# Side chains at the interface of a minibinder and a PIN domain protein

The target is a PIN domain-containing protein from Pleurocapsales.

Target sequence: MKYLLDTHSLLWAVFEPDKLSTKAQKIISDQNNIICVSLISLWEISIKQNIGRLDIPKGFFEVVREGGFEMLSLTIPQIQQYRTLPLHHRDPFDRILVVQARQQKLILITRDSEISKYDVKIVKA

Starting binder sequence: MSEEEEEEEEEEMREFFDELMKRAAEKAEEYLEEAENGNGEEALEKIIQMFLILIRRFAPILERLFQ

The predicted pose of the binder on its target:
Amino acid sequence: MKYLLDTHSLLWAVFEPDKLSTKAQKIISDQNNIICVSLISLWEISIKQNIGRLDIPKGFFEVVREGGFEMLSLTIPQIQQYRTLPLHHRDPFDRILVVQARQQKLILITRDSEISKYDVKIVKA
Amino acid sequence: MSEEEEEEEEEEMREFFDELMKRAAEKAEEYLEEAENGNGEEALEKIIQMFLILIRRFAPILERLFQ
């Protein structure tokens, strides 16, 4: 099965895995699952570091790159699909993750209840 | 990527995991205190959870960096 971590779930998986649900932990730790991480999440993290809202140790981006995740880039079709996404959620980073999960048929790992309003499969983080 | 850049990235990743393990150990001690105060099953489960992803997801990189 293929899963996509939202930004918070990625941070929990790396730094605070005890805060993830038991189901999310089993999914993420199972080497038979493909766990996707979007470059959009890494960009959000970098923005938060730049503005002082997040303190991440050196090496984080390299560890994520080497952690056996499947890295997703943003594509033009995904950008085009974003325009038609209903306004249930206002965070542009989360909205683009929904688009990526829908287009690539990924199960989104998230704790955000607003995401469940979209036509996307979720696992509660 | 040059060999020098690759070695620096590996050292940064070692330092990252050293810091990560330090944070995990501190948190595990907090859960052990909770276990002594009557929440032992939940505390043990959380301690296991903190290390499970580290061991299973990151094992290949940890093997390379520390062995």
């Amino acid at each position: 099965m293929k899963y996509l971590l939202d930004t918070h779930s990625l941070l929990w998986a790396v730094f605070e895995p005890d805060k993830l649900s038991t189901k999310a932990q089993k999914i993420i730790s199972d080497q038979n699952n493909i766990i996707c991480v979007s470059l959009i999440s890494l960009w959000e993290i970098s923005i938060k570091q730049n503005i002082g809202r997040l303190d991440i140790p050196k090496g984080f981006f390299e560890v994520v790159r080497e952690g056996g995740f499947e890295m997703l880039s943003l594509t033009i079709p995904q950008i085009q699909q974003y325009r038609t996404l209903p306004l249930h959620h206002r965070d542009p980073f989360d909205r683009i993750l929904v688009v990526q999960a829908r287009q690539q048929k990924l199960i989104l790992i998230t704790r955000d209840s607003e995401i469940s309003k979209y036509d996307v499969k979720i696992v509660k983080a | 990527m040059s060999e020098e850049e690759e070695e620096e990235e590996e050292e940064e990743m070692r330092e990252f995991f050293d810091e990560l393990m330090k944070r995990a150990a501190e948190k595990a001690e907090e859960y052990l205190e909770e276990a002594e105060n009557g929440n032992g099953e939940e505390a043990l489960e959380k301690i296991i959870q903190m290390f499970l992803i580290l061991i299973r997801r990151f094992a290949p990189i940890l093997e390379r960096l520390f062995q």

Every structure and every effect on binding described here comes from computation, not experiment.

## Contacts near the target's S29 and E62–F69

The first design combines two binder substitutions, E12R and L52E. In helix 1, E12 lies near the like-charged target E62, while in helix 2, L52 rests against target S29. Scoring the pair suggests much poorer binding, and the starting design remains the running best. No reliable pose emerges. Putting a charge in place of a packed leucine may outweigh any relief of repulsion, but the two effects cannot be separated.

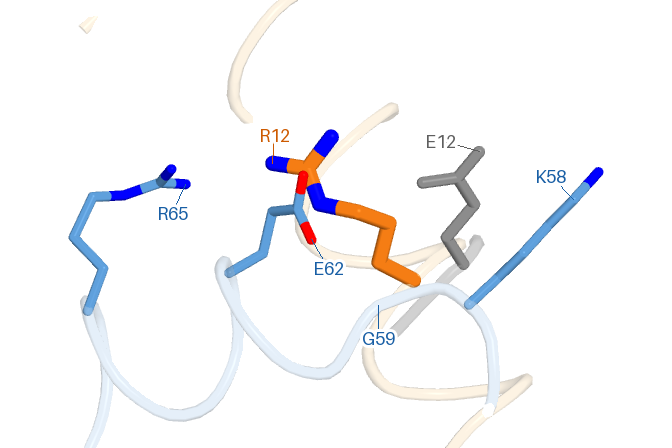
E12R, overlaid on the earlier pose near target E62 and R65, with the old side chain gray, the new one orange and target residues blue. Each close-up shows one of several predicted models, with close polar atoms joined by dashes; the text counts only contacts that most of the models share.

The next design makes F58Y, at a helix 2 ring that contacts target V63, G67 and F69. This variant is predicted to bind more weakly than the running best and is dropped. Y58 hydrogen-bonds to the backbone of target V63 and touches E66, but leaves F69. The site seems to suit a wholly nonpolar ring.

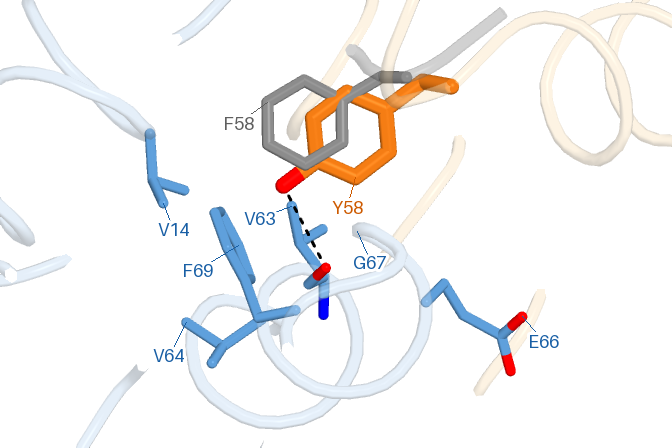
F58Y among target V63, E66, G67 and F69.

R56E reverses the charge of a helix 2 residue that lies against target S29 and forms a backbone hydrogen bond with Q31. Introducing it sharply decreases predicted affinity, so R56 stays. The model finds no convincing pose. A carboxylate may be ill suited to the backbone carbonyls and the acidic D30 in this stretch of the target.

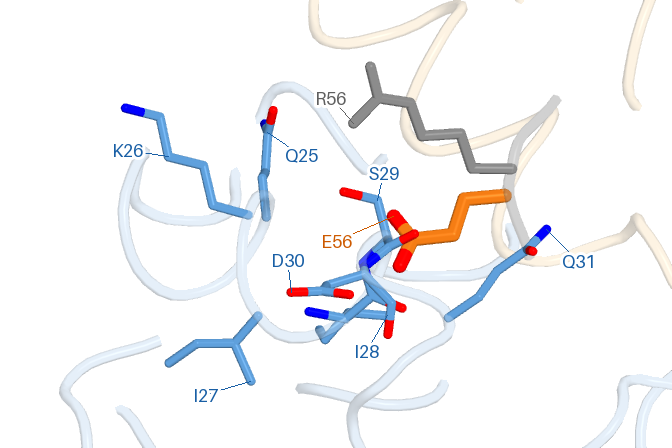
R56E overlaid on the earlier pose beside target S29, D30 and Q31.

A59G and I61L come together in helix 2, where A59 has no consistent target contact and I61 touches target E66. Incorporating both is expected to boost affinity, and this design becomes the running best. G59 still makes no lasting contact, whereas L61 reaches target V63 as well as E66. Leucine's branching may fit this surface better, although neither substitution is tested alone.

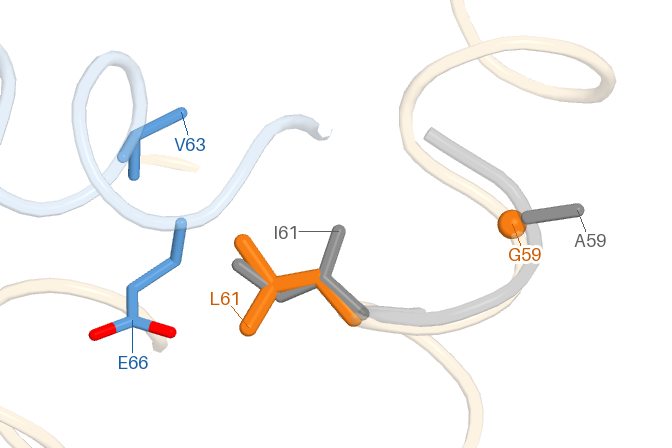
I61L and A59G, shown with target V63 and E66.

## The surface around the target's F15 and Q25

F16V shrinks a helix 1 side chain that contacts target V14, F15, P57, G59, F60 and V63. The prediction is a probable impairment, and F16 is retained. Valine keeps P57, G59 and V63 but loses V14, F15 and F60. It is apparently too small to span this hydrophobic patch, and a new salt bridge from binder E12 to target K58 does not compensate.

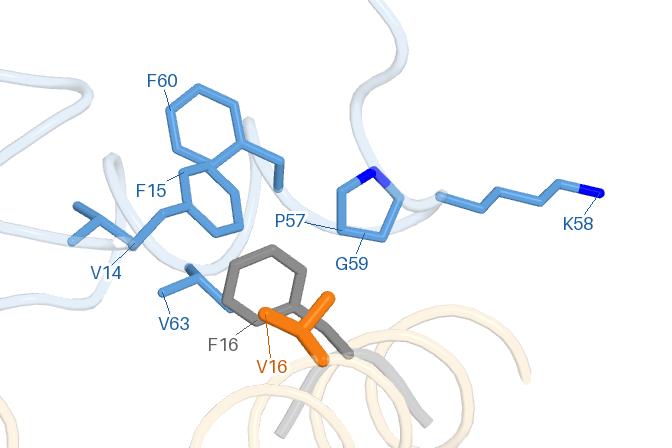
F16V beside target V14, F15, P57, F60 and V63.

Q49M alters a helix 2 residue that leans on target Q25 and shares a backbone hydrogen bond with it. With this substitution, the binder's modelled hold is essentially unchanged, as is the running best. Methionine preserves the packing without the hydrogen bond, suggesting that the bond contributes little.

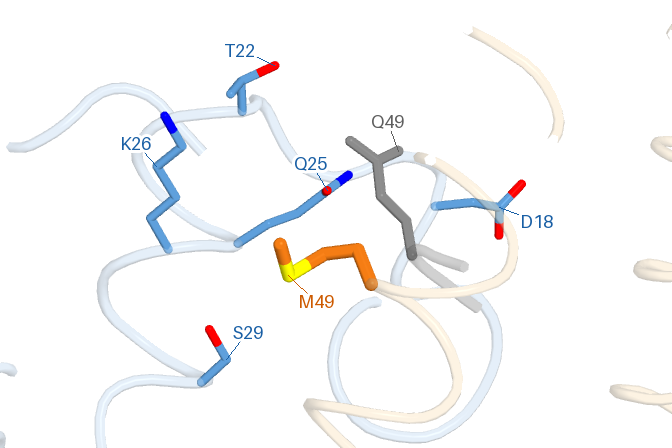
Q49M near target Q25, K26 and S29.

I53V is paired with P60D, both in helix 2. I53 sits against target A13, Q25, I28 and S29, while P60 has no persistent partner. The calculation suggests far poorer binding, and both are discarded. V53 gives up those neighbors and touches only target P17, and D60 finds no stable contact. Lost packing is a plausible cause, but replacing proline could also reshape the helix.

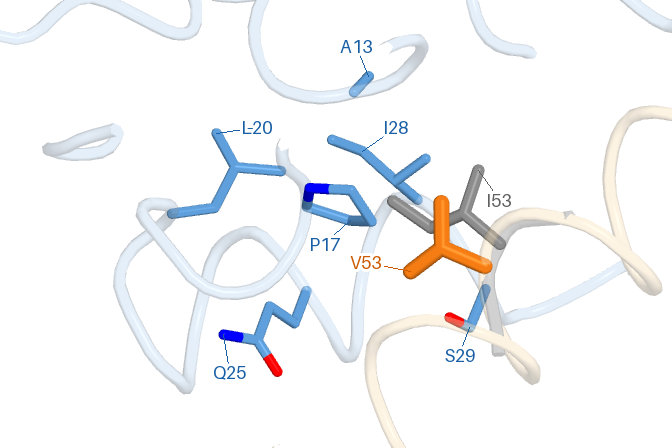
I53V among target A13, P17, Q25, I28 and S29.

E19L removes a charge from helix 1 where it touches target P57. The variant is expected to bind on par with the running best and is not adopted. Leucine touches the same proline, so extra hydrophobicity seems to offer little here.

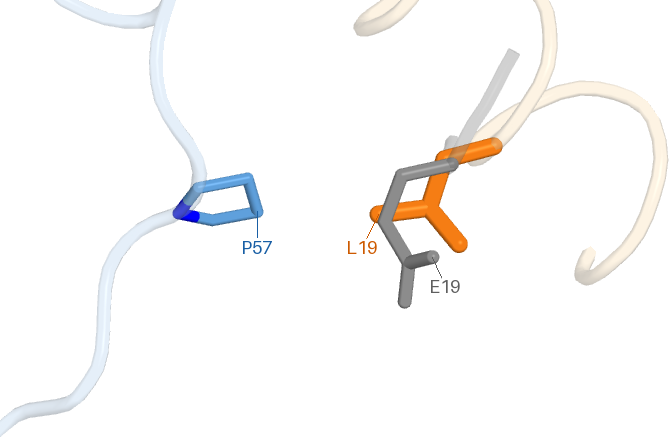
E19L next to target P57.

K27L replaces a helix 1 lysine that forms a salt bridge with target D18. Introducing it greatly lowers computed affinity, and K27 stays. No dependable pose is obtained. Leucine cannot pair with the aspartate, which suggests that this charge pair helps position the binder.

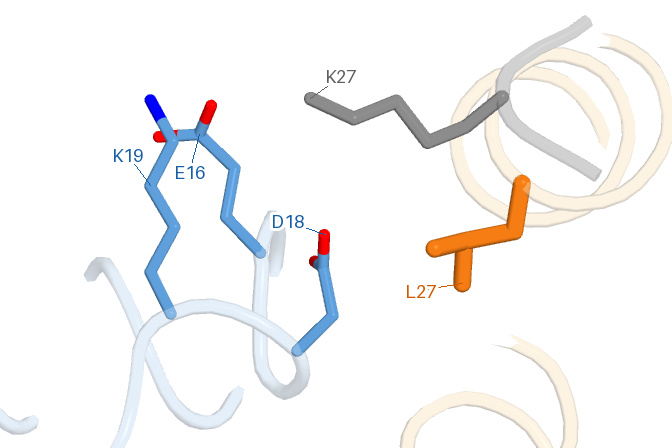
K27L overlaid on the earlier pose near target E16, D18 and K19.

M13Y and L20R both fall in helix 1. M13 lies across target E62, V63 and E66, and L20 meets target F15. Incorporating them is predicted to reduce affinity severely, so neither is kept. The complex has no well-defined pose. A rigid ring might crowd the methionine's site, or arginine might disrupt the nonpolar contact with F15, and either could account for the result.

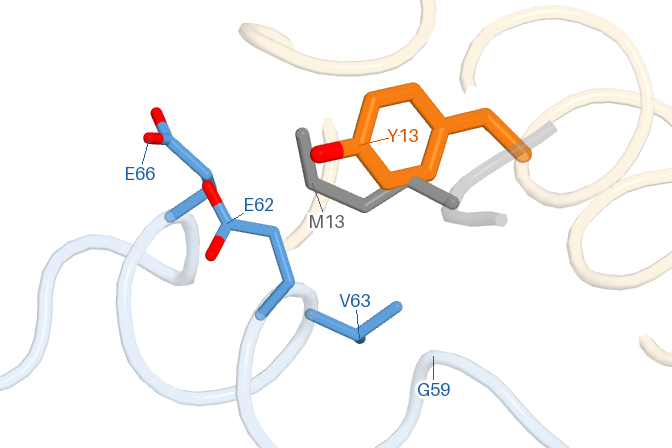
M13Y beside target E62, V63 and E66.

## The target's I28 and the region from V14 to D18

R57L changes a helix 2 arginine that touches target I35 and hydrogen-bonds to the backbones of I28, D30 and N33. The computed verdict is a probable improvement, and R57L joins A59G and I61L in the running best. L57 nestles against target A13, I28 and F69, and its backbone hydrogen-bonds to that of G68. Filling this nonpolar site appears to be worth more than the arginine's hydrogen bonds, perhaps because leucine carries no charge that must be stripped of water.

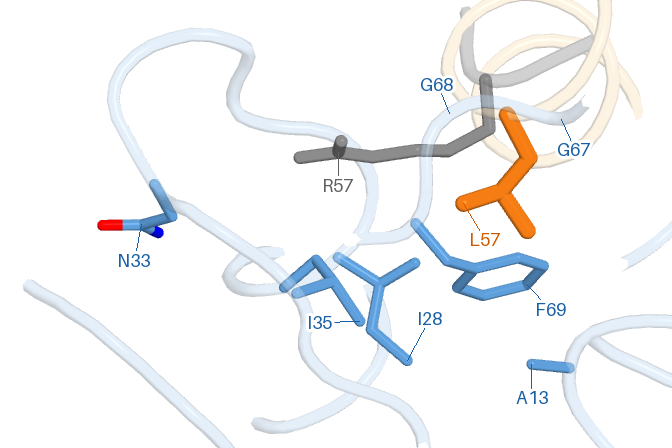
R57L among target A13, I28, G68 and F69.

R23K shortens a helix 1 side chain that only grazes target F15 and P57. The predicted hold on the target stays about the same, and R23 is left in place. Lysine makes no regular contact, so the arginine's light touch probably matters little.

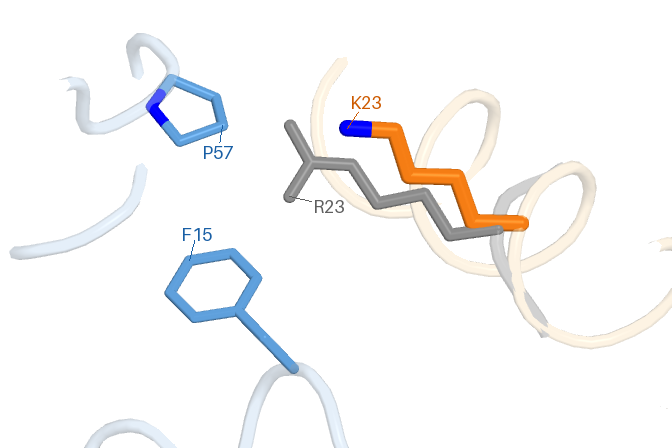
R23K near target F15 and P57.

F16V now appears with M50N. F16 covers the target patch that includes V14, F15 and F60, while M50, in helix 2, rests on target P17. Scoring suggests much poorer binding, and the pair is set aside. V16 again loses those three neighbors, and N50 merely brushes target P17, D18 and Q25. Given its earlier effect alone, F16V likely contributes, but the share of M50N is unresolved.

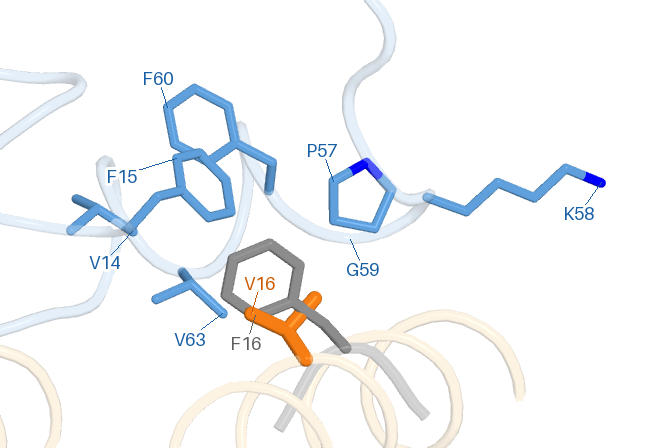
F16V with target V14, F15, P57 and F60.

E3P and Y31F alter helix 1. E3 has no steady partner on the target, whereas Y31 both packs against and hydrogen-bonds to target D18. The variant is predicted to roughly match the running best, which stays as it is. P3 makes no sustained contact, and F31 keeps the packing without the hydrogen bond. The tyrosine hydroxyl therefore looks dispensable.

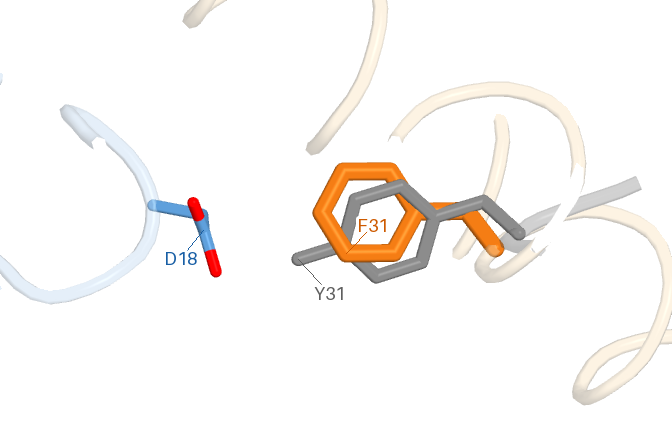
Y31F beside target D18.

K27N is combined with I53H. K27 touches and pairs with target D18, and I53 now contacts target P17, Q25, I28 and S29. Introducing both cuts predicted affinity steeply, and neither is carried forward. No trustworthy pose results. Asparagine, like leucine before it, lacks the charge for the salt bridge, and a polar histidine ring may fit the isoleucine's site poorly. Either could be responsible.

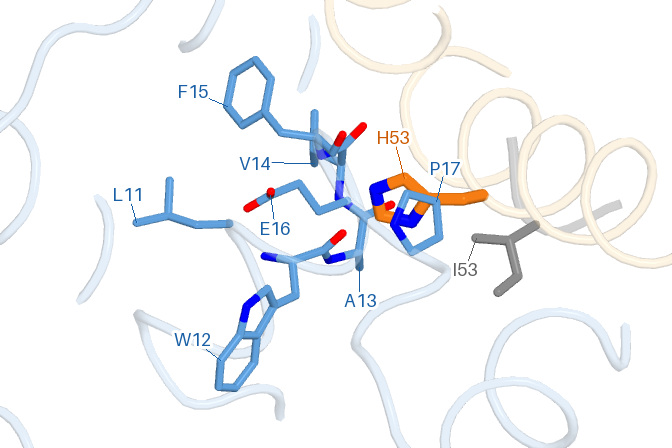
I53H overlaid on the earlier pose near target A13, V14 and P17.

Another design joins F16V to Q49M. F16 still spans its hydrophobic patch, while Q49 now only skims target Q25, K26 and S29. Incorporating the two is expected to reduce affinity greatly, so the running best stands. M49 settles against target Q25 and K26, but V16 again misses V14, F15 and F60, and binder Y31 loses target D18. The earlier single substitutions point to F16V as the likelier cause, though they were made before R57L.

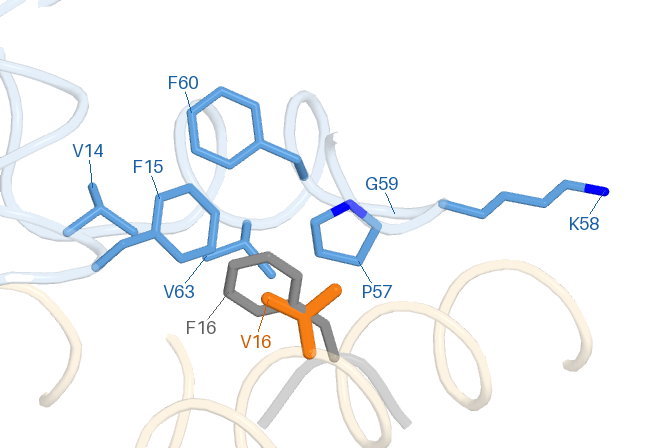
F16V near target V14, F15, F60 and V63.

## The rim at the target's P17 and P57

A24R puts a long side chain at a helix 1 position with no regular target contact. The prediction is a probable wash, and A24 remains. R24 hydrogen-bonds to the backbone of target V14 and touches P17, while binder R56 loses its bond to the backbone of target G68. These gains and losses may roughly cancel.

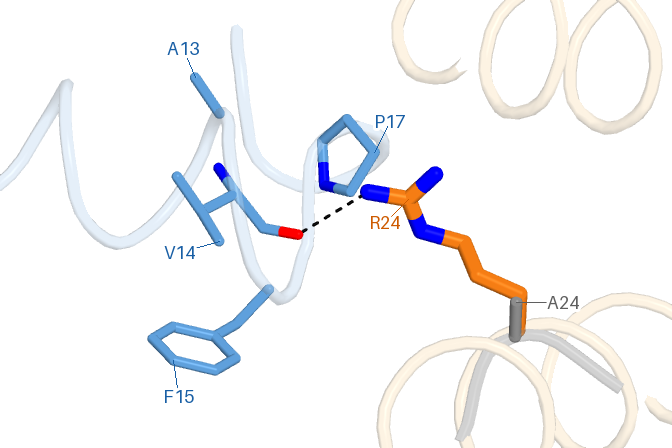
A24R beside target V14 and P17.

R23K and M50N are next made together. R23 lightly touches target F15 and P57, and M50 lies on target P17. With both, the binder's modelled hold is much the same, and neither is adopted. K23 has no stable contact, but N50 keeps P17. Position 50 thus seems to tolerate a smaller polar residue, at least while F16 is present.

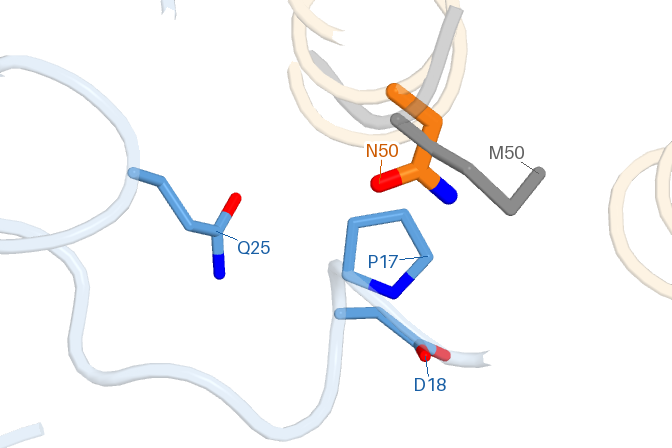
M50N near target P17, D18 and Q25.

E19R reverses the charge of a helix 1 residue that now scarcely reaches target P57. Scoring suggests essentially unchanged binding, and E19 stays. Arginine packs against P57, while binder M50 loses target P17. Glutamate, leucine and arginine all fare similarly, so this position appears indifferent to charge.

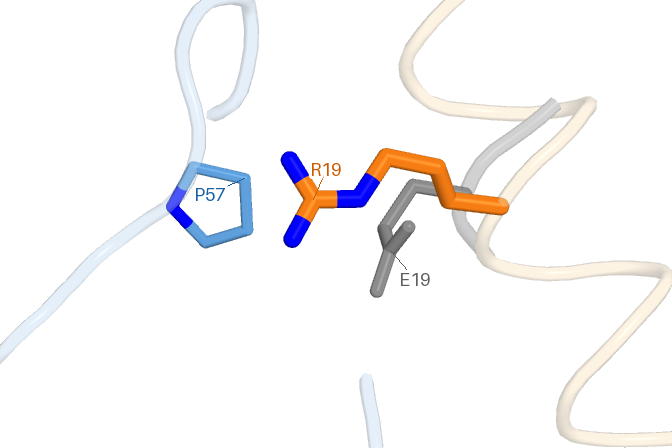
E19R next to target P57.

## The interface as a whole

The best design overall carries R57L, A59G and I61L. It has a confidently modelled interface and is predicted to bind far better than the starting design.

Final binder sequence: MSEEEEEEEEEEMREFFDELMKRAAEKAEEYLEEAENGNGEEALEKIIQMFLILIRLFGPLLERLFQ

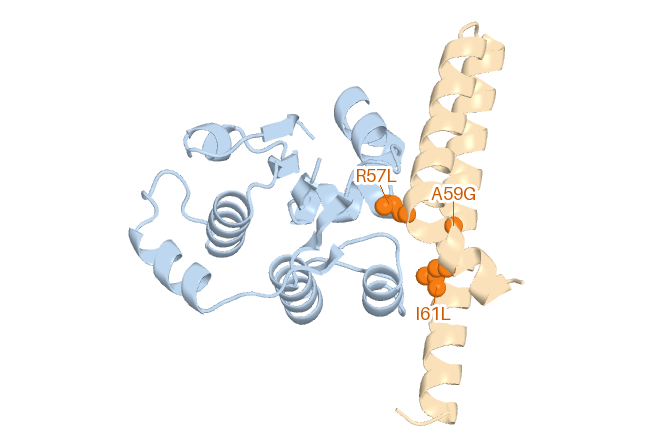
The final complex, with the target pale blue, the binder pale orange and the side chains that differ from the start as orange spheres.

The predictions favor a nonpolar center supplied by both binder helices. Position 16 needs a large side chain such as phenylalanine to reach target V14, F15 and F60. Position 57 prefers leucine to arginine against target A13, I28 and F69, and position 58 prefers phenylalanine to tyrosine beside target V63 and F69. Leucine at 61, against target V63 and E66, is favored in combination with glycine at 59. Binder M13, L20, L52 and I53 are prudent to keep, although the evidence for each comes only from paired substitutions.

Around this center, the predictions favor lysine at binder position 27 to pair with target D18, and arginine over glutamate at 56, near target S29 and Q31. Binder positions 3, 19, 23, 24, 31, 49 and 50 accept the alternatives tried with little predicted change, except when combined with F16V, and added contacts there bring no clear gain. The changes to avoid are shrinking F16, removing the charge of K27, making position 56 acidic and adding a hydroxyl to F58.